# Tuning a nanobody against an HPr domain

The target is an HPr domain-containing protein from Oscillospiraceae bacteria, and the sequence may represent just one of its domains.

Target sequence: MTVVRKFRSAEELRCLRRMACSVPEEVMLRETEGDVLADAKSLIGLFALDYSRPVCIVTDSQELLSQLDYLDEEARCASF

The binder is a 123-residue nanobody, starting from this sequence: QVQLQESGGGLVQAGGSLRLSCAASERIFSRLDMGWFRQAPGREREFLAQIRAIGGKKYYAESVKDRTTISRDNAKNTVYLEMNNLNADDTGIYFCAAAGDYDDDDDDDTLYWGQGTQVTVSS

In silico complex, binder last:
Amino acid sequence: MTVVRKFRSAEELRCLRRMACSVPEEVMLRETEGDVLADAKSLIGLFALDYSRPVCIVTDSQELLSQLDYLDEEARCASF
Amino acid sequence: QVQLQESGGGLVQAGGSLRLSCAASERIFSRLDMGWFRQAPGREREFLAQIRAIGGKKYYAESVKDRTTISRDNAKNTVYLEMNNLNADDTGIYFCAAAGDYDDDDDDDTLYWGQGTQVTVSS
């Protein structure tokens, strides 16, 4: 499963990492025009990509995919 | 705190190779994800390679994946970067990075960076 998403802040990236760490499935990131895969569970992986453009989120986790819809609304990773 | 020290930089001929080392001060180095980045003058820092702590999986930037190898030696607390077939565009400061995610901290979302080592490729 692949979802294309624009990340607009470092806080959104930290949110993604927390969500990725909460699921057992792999969560990978890829630039839309490249083959580089980065592990979304790792801070180095998050800082490996260029976020000026949308990136691909690649995972089989249905739980993660459902949480991405929540993140698209204005509720970042904002629980305290 | 993790302290990182890069070495192995310097002047290299075009077509040559670089071999960089990064020694970490952290006793639990085997739990750190390690990576290499670089920055050319006037440009943003660019990812080159990562090696995960768990499983040792390696990831490379598309632009360098065909000539670059990252490796680690947990007994020496050291991560390595080897890059072949250098050209002038490889000139820049090369940085080692570390990230740990063990439970001795609340929400430690910090990357640790070395001071960098200069690599200059003569054309």

Numbering runs sequentially along each chain rather than following an antibody scheme. The target's site includes a helical, mostly basic patch (Arg14, Arg17, Arg18, Cys21) and a nonpolar helical stretch (Leu43, Ile44, Gly45, Phe47, Ala48). Met28 lies on a strand, while loops supply Glu26, Asp35, Val36, Asp39, Lys41 and Ser42.

All structures and binding effects here come from computer modelling, not from measurement. Every mutation is in the binder, and each mutant is made from and compared with the baseline, the best design so far.

## Arg52 to Thr, Leu111 to Phe

Arg52 in CDR2 forms a salt bridge with target Asp39 and touches Ser42, while Leu111 in CDR3 rests on target Leu43, Ile44 and Phe47. What happens when they become Thr and Phe?

The mutant scores below the baseline. No reliable pose emerges, so its contacts are unknown. Thr cannot form the salt bridge and Phe may fit poorly, but the effects cannot be separated.

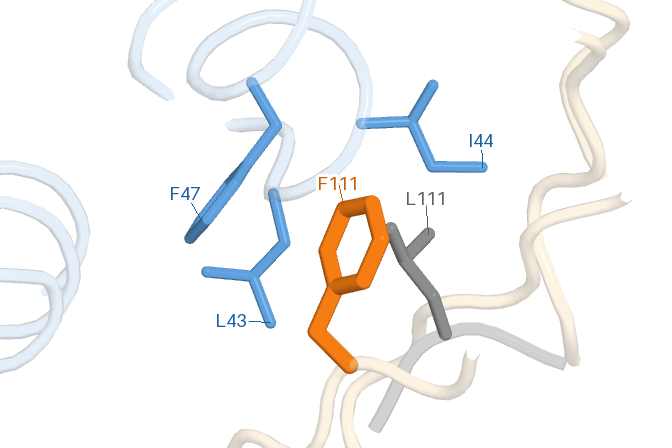
Leu111 to Phe beside target Leu43, Ile44 and Phe47, with the old side chain gray, the new one orange and target residues blue. In every panel, a dashed line is a polar contact in that particular model; the text counts only contacts that most of the models share.

## Gly35 to Pro, Ala99 to Ile

Gly35 in CDR1 grazes target Ile44, and Ala99 in CDR3 sits against target Leu43 and Ile44. How do Pro and Ile fare here?

The pair is computed to be strongly unfavorable. The binder's placement becomes uncertain, perhaps because both mutations add bulk where space is tight.

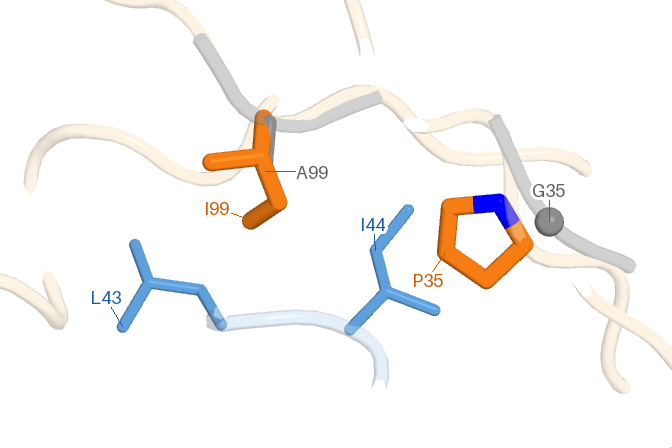
Ala99 to Ile and Gly35 to Pro, overlaid on the earlier pose near target Leu43 and Ile44.

## Ile28 to Asn, Asp101 to Ala

Neither Ile28 in CDR1 nor Asp101 in CDR3 keeps steady contact with the target. Does changing them to Asn and Ala matter?

This mutant scores above the baseline and replaces it. Asn28 stays out of contact and Ala101 only brushes target Arg17, so the contacts leave the gain unexplained.

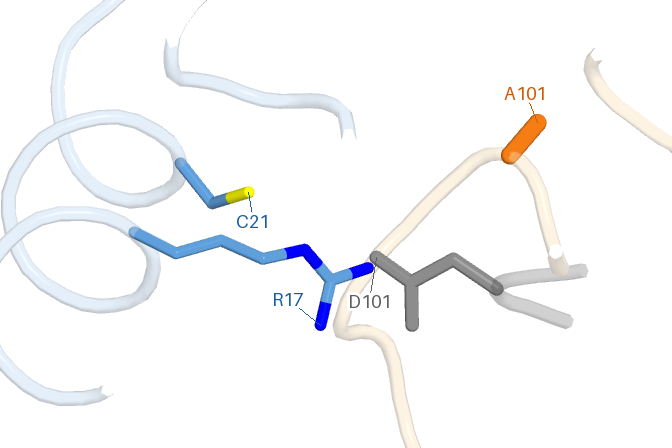
Asp101 to Ala near target Arg17 and Cys21.

## Ala99 to Val, Tyr102 to Val

Ala99 meets target Leu43 and Ile44, and Tyr102 in CDR3 lightly touches target Arg17. What does Val at both positions do?

It scores far below the baseline, with no dependable pose. A branched side chain may crowd position 99, though losing the Tyr102 ring could also matter.

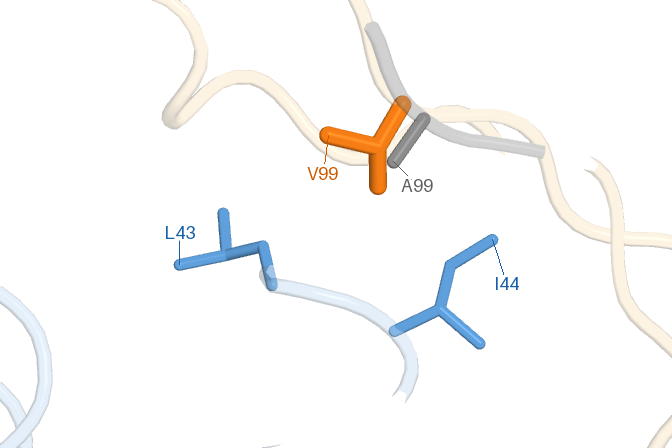
Ala99 to Val beside target Leu43 and Ile44.

## Asp33 to Gly

Asp33 in CDR1 hydrogen-bonds to target Ser42. What follows when Gly takes its place?

The mutation is computed to be unfavorable. Gly33 merely grazes target Ile44, and binder Arg52 loses contact with Ser42, although binder Asp109 gains a salt bridge to target Arg17. The hydrogen bond probably helps seat the binder on the Ser42 loop.

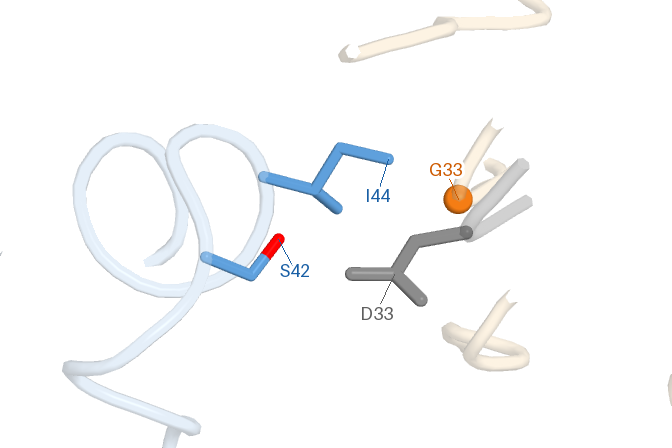
Asp33 to Gly near target Ser42 and Ile44.

## Ala97 to Ile, Leu111 to Trp

Ala97 in CDR3 just reaches target Ile44, while Leu111 lies against target Ile44 and Phe47. How does the site respond to the larger Ile and Trp?

The result falls below the baseline. Ile97 packs against Ile44 and Trp111 keeps both partners, but binder Phe37 loses target Phe47 and binder Asp109 loses target Arg14. The extra bulk may displace neighboring contacts.

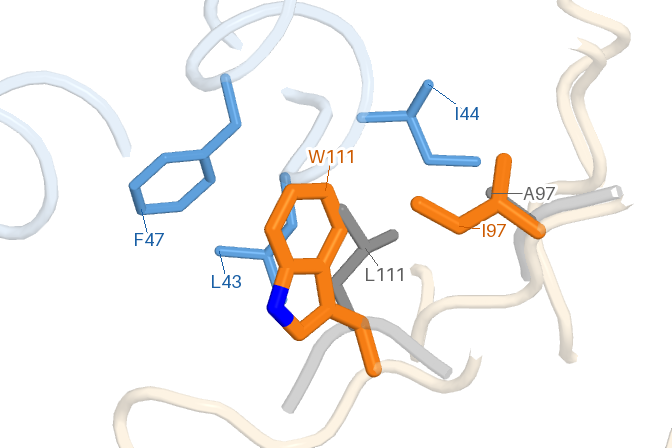
Leu111 to Trp and Ala97 to Ile beside target Leu43, Ile44 and Phe47.

## Gly35 to Trp

Gly35 makes only glancing contact with target Ile44. What is the effect of Trp here?

Trp alone is computed to be highly unfavorable, leaving no trustworthy pose. This position likely has little room for a side chain, consistent with the earlier Pro mutant.

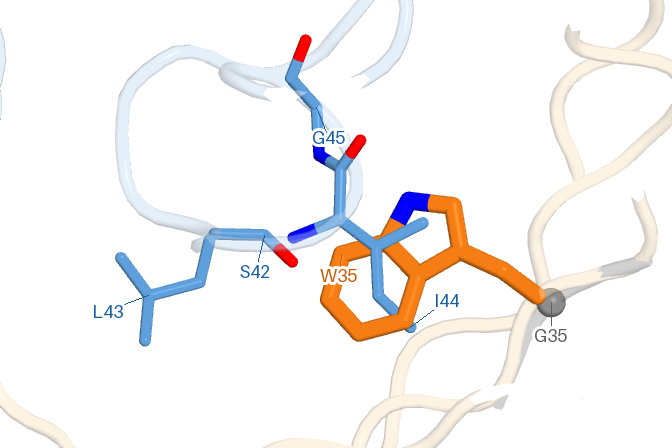
Gly35 to Trp, overlaid on the earlier pose near target Ser42, Leu43, Ile44 and Gly45.

## Tyr59 to Gln, Ala99 to Glu

Tyr59 in CDR2 lies on target Met28 and Asp39, hydrogen-bonding to the latter, and Ala99 contacts target Leu43 and Ile44. Where do Gln and Glu leave the design?

They leave it scoring below the baseline. Glu99 forms a salt bridge with target Arg17, a hydrogen bond to the Leu43 backbone and contacts with Ser42 through Ile44, while binder Leu111 picks up Leu43. However, Gln59 only skims target Leu37 and Ala38, and binder Asp33 and Arg52 both lose Ser42. These losses may outweigh the new bonds.

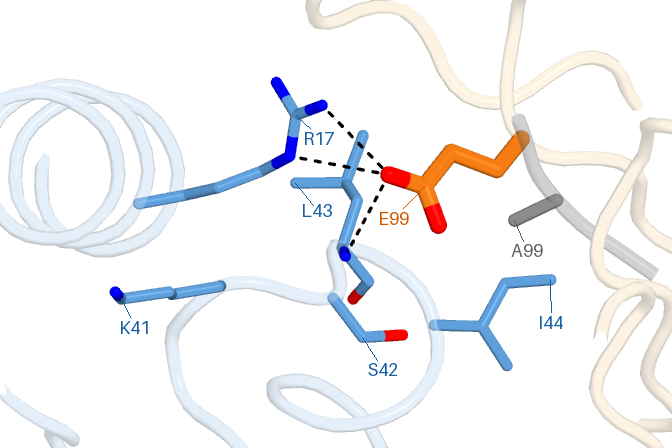
Ala99 to Glu among target Arg17, Lys41, Ser42, Leu43 and Ile44.

## Arg52 to Pro, Ala99 to Gly

Arg52 pairs with target Asp39 and touches Ser42, while Ala99 nestles against target Leu43 and Ile44. How do Pro and Gly compare?

The combination is computed to be unfavorable. Pro52 has no lasting target contact and Gly99 hardly reaches its partners, though binder Leu111 gains target Leu43. Losing either the salt bridge or the methyl group could be responsible.

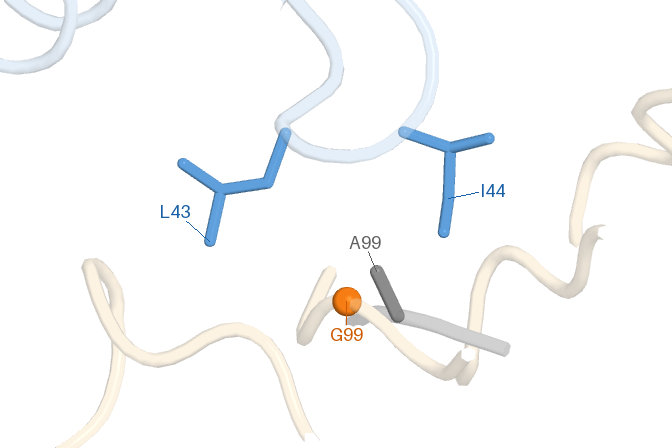
Ala99 to Gly beside target Leu43 and Ile44.

## Gly35 to Glu, Leu111 to Val

Gly35 grazes target Ile44, and Leu111 covers target Ile44 and Phe47. What comes of substituting Glu and Val?

The mutant lands far below the baseline, and its pose is unresolved. Glu may place bulk and charge in a cramped, nonpolar spot, while Val may be too short to replace Leu.

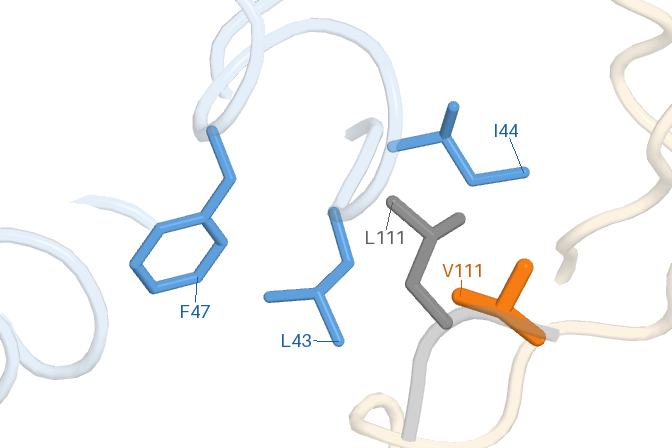
Leu111 to Val near target Leu43, Ile44 and Phe47.

## Ala97 to Arg, Gly100 to Lys

In CDR3, Ala97 brushes target Ile44 and Gly100 brushes target Arg17. What happens with Arg and Lys at these positions?

The pair is computed to be favorable and becomes the baseline. Arg97 only skims target Ile44 and Phe47, and Lys100 skims Arg17. Elsewhere, binder Gln50 trades its hydrogen bond to target Ser42 for bonds to Asp39 and the Gly45 backbone, and binder Asp33 reaches Ile44. Binder Phe37 loses target Phe47, and binder Arg52 loses Ser42. The benefit may come indirectly from this reseating.

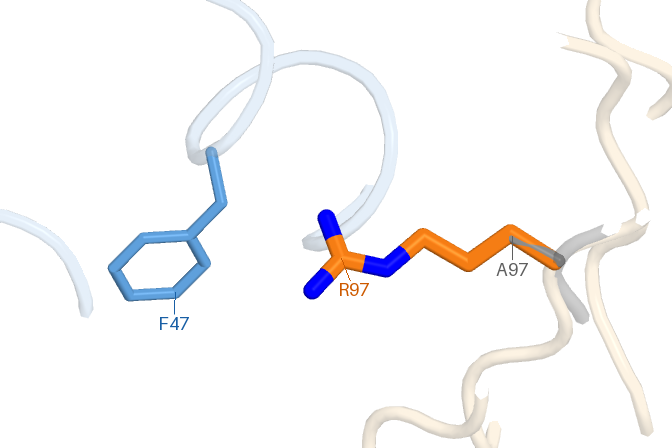
Ala97 to Arg near target Phe47.

## Ala98 to Val, Tyr102 to Leu

Ala98 in CDR3 has slight contact with target Ile44, as Tyr102 does with target Arg17. How does a mutant with Val and Leu perform?

It scores far below the baseline. Val98 still only grazes Ile44 and Leu102 packs against Arg17, but binder Asp33 loses Ile44 and binder Gln50 loses its bond to target Asp39. A shift in CDR3 may disturb these neighbors, though the contacts hardly explain so large a drop.

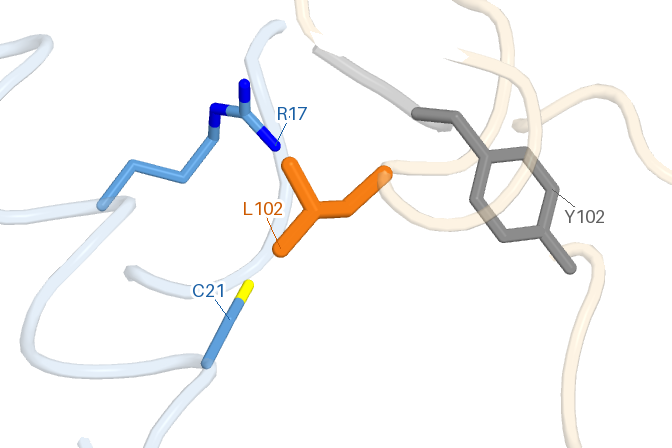
Tyr102 to Leu near target Arg17 and Cys21.

## Ala101 to Asp, Tyr102 to Gly

The Ala101 backbone hydrogen-bonds to target Arg17, which Tyr102 lightly touches. What do Asp and Gly bring?

Together they are computed to be unfavorable. Asp101 makes a salt bridge with Arg17, which Gly102 only brushes. Binder Gln50 swaps target Asp39 and Gly45 for Ser42, and binder Asp33 loses Ile44. Binder Arg52 regains Ser42, and binder Phe47 meets target Val36. The earlier reseating is largely reversed, which may cost more than the salt bridge adds.

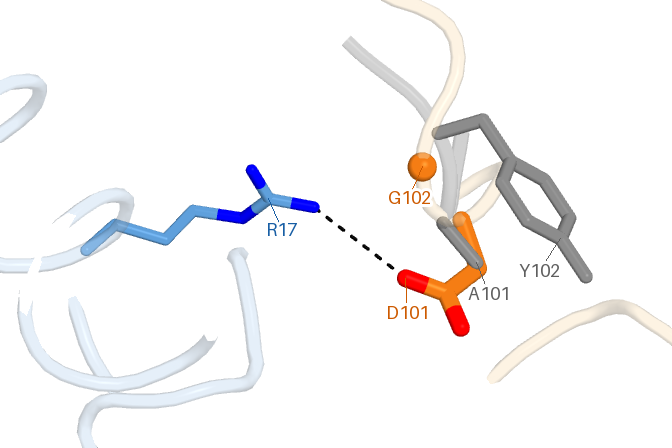
Ala101 to Asp and Tyr102 to Gly beside target Arg17.

## Asp109 to His

Asp109 in CDR3 sits at the edge of contact with target Arg14. Does His make a difference?

The mutant scores about level with the baseline and is not kept. His109 makes no steady target contact, so little appears to be gained or lost.

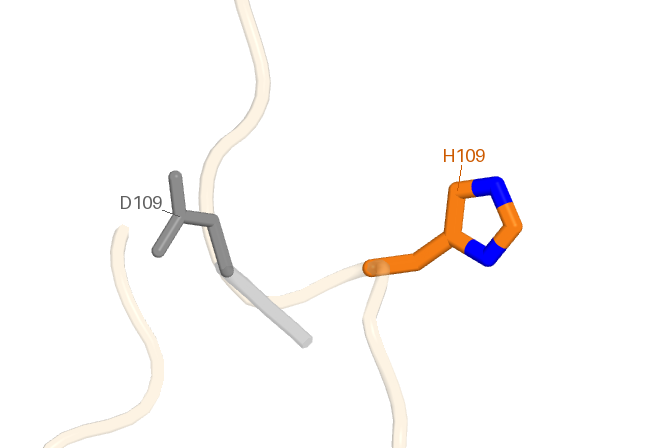
Asp109 to His, with the old binder overlaid on the new pose and no target residue close enough to show.

## Tyr59 to Phe

Tyr59 now hydrogen-bonds to target Glu26 and lies against Met28 and Asp39. What does changing to Phe, which lacks the hydroxyl, do?

Phe scores above the baseline and is carried forward. It keeps the packing on Met28 and Asp39 without the hydrogen bond. The ring seems to be what counts, as the Gln mutant also suggests, and the hydroxyl may not repay the cost of shedding water.

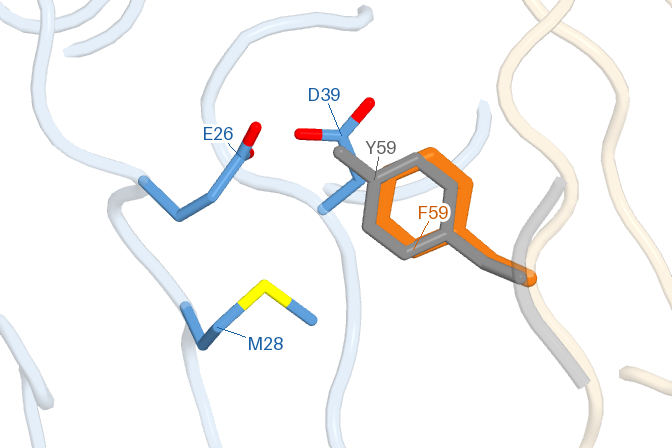
Tyr59 to Phe beside target Glu26, Met28 and Asp39.

## Gln50 to Lys, Asp103 to Trp

Gln50 in CDR2 hydrogen-bonds to target Asp39 and the Gly45 backbone and touches Ile44. Asp103 in CDR3 forms a salt bridge with target Arg18. How do Lys and Trp fare?

They are computed to be very unfavorable, and no clear pose results. Lys cannot both donate and accept hydrogen bonds as Gln does, and Trp cannot form the salt bridge, so either could contribute.

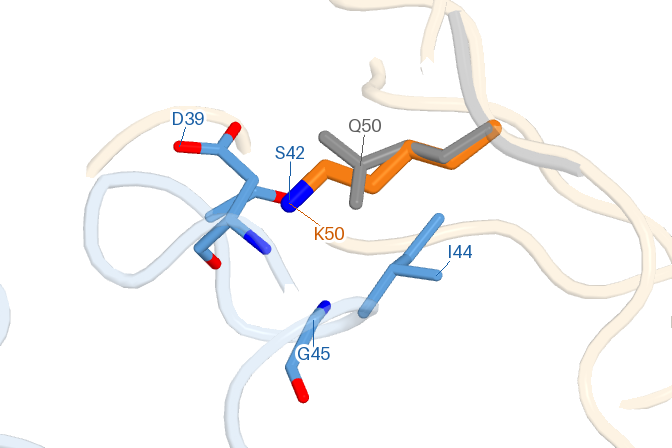
Gln50 to Lys, overlaid on the earlier pose near target Asp39, Ser42, Ile44 and Gly45.

## Asp104 to Pro, Asp109 to His

In this baseline, neither CDR3 aspartate holds a steady target contact. What happens when Asp104 becomes Pro and Asp109 becomes His?

The mutant scores above the baseline and succeeds it. Pro104 stays off the target, but His109 packs against and hydrogen-bonds to target Arg14, which binder Thr110 releases. The backbone bond to target Arg17 passes from binder Ala101 to Lys100, binder Tyr102 settles on Arg17, and binder Glu62 touches target Asp35. Since His109 alone was neutral on an earlier baseline, Pro104 may shape the loop so that His can reach.

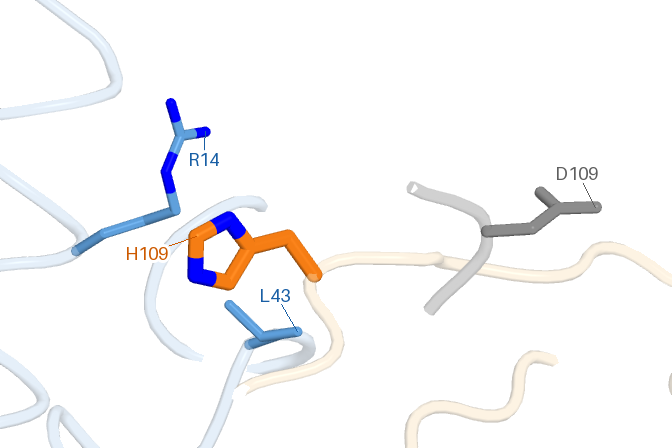
Asp109 to His near target Arg14 and Leu43, with the old binder overlaid on the new pose.

## The resulting design

The best design overall has this sequence: QVQLQESGGGLVQAGGSLRLSCAASERNFSRLDMGWFRQAPGREREFLAQIRAIGGKKFYAESVKDRTTISRDNAKNTVYLEMNNLNADDTGIYFCRAAKAYDPDDDDHTLYWGQGTQVTVSS

It carries Ile28 to Asn, Tyr59 to Phe, Ala97 to Arg, Gly100 to Lys, Asp101 to Ala, Asp104 to Pro and Asp109 to His. It scores far above the starting design, with a confidently predicted interface.

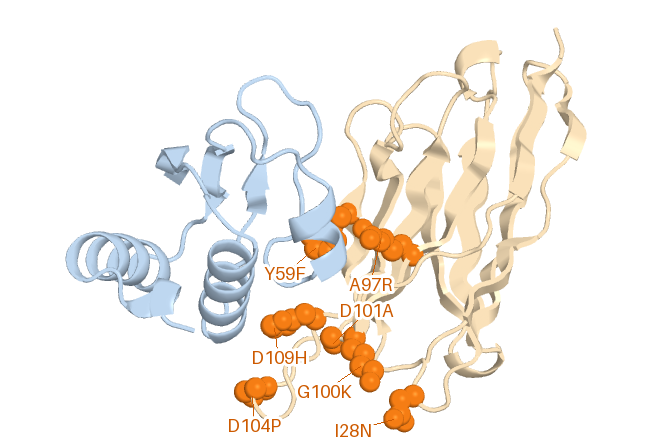
The whole final complex, with the target pale blue, the binder pale orange and side chains that differ from the start as orange spheres.

## What this target wants from a binder

Over the target's nonpolar stretch from Leu43 to Ala48, the predictions favor closely fitted hydrophobic side chains: binder Phe37, Phe47, Ala99 and Leu111, with Gly35 left bare. Every mutant altering position 35, 99 or 111 scores lower, although only Gly35 to Trp is tested alone.

Along the target's loops, they favor polar partners: binder Asp33 for Ser42, Gln50 for Asp39 and the nearby Gly45 backbone, Arg52 for Asp39 and Glu26, and Lys57 for Glu26. Target Met28 is best served by a plain aromatic ring at binder position 59.

At the target's arginines, the favored CDR3 offers the Lys100 backbone to Arg17, Tyr102 to Arg17, Arg18 and Cys21, Asp107 to Arg17 and Arg18, and His109, accompanied by Pro104, to Arg14.

The predictions argue against crowding target Ile44, removing the polar anchors, or adding acids simply because arginines are near. Mutants that gain a salt bridge to target Arg17 while disrupting bonds around Asp39 and Ser42 are all computed to be unfavorable.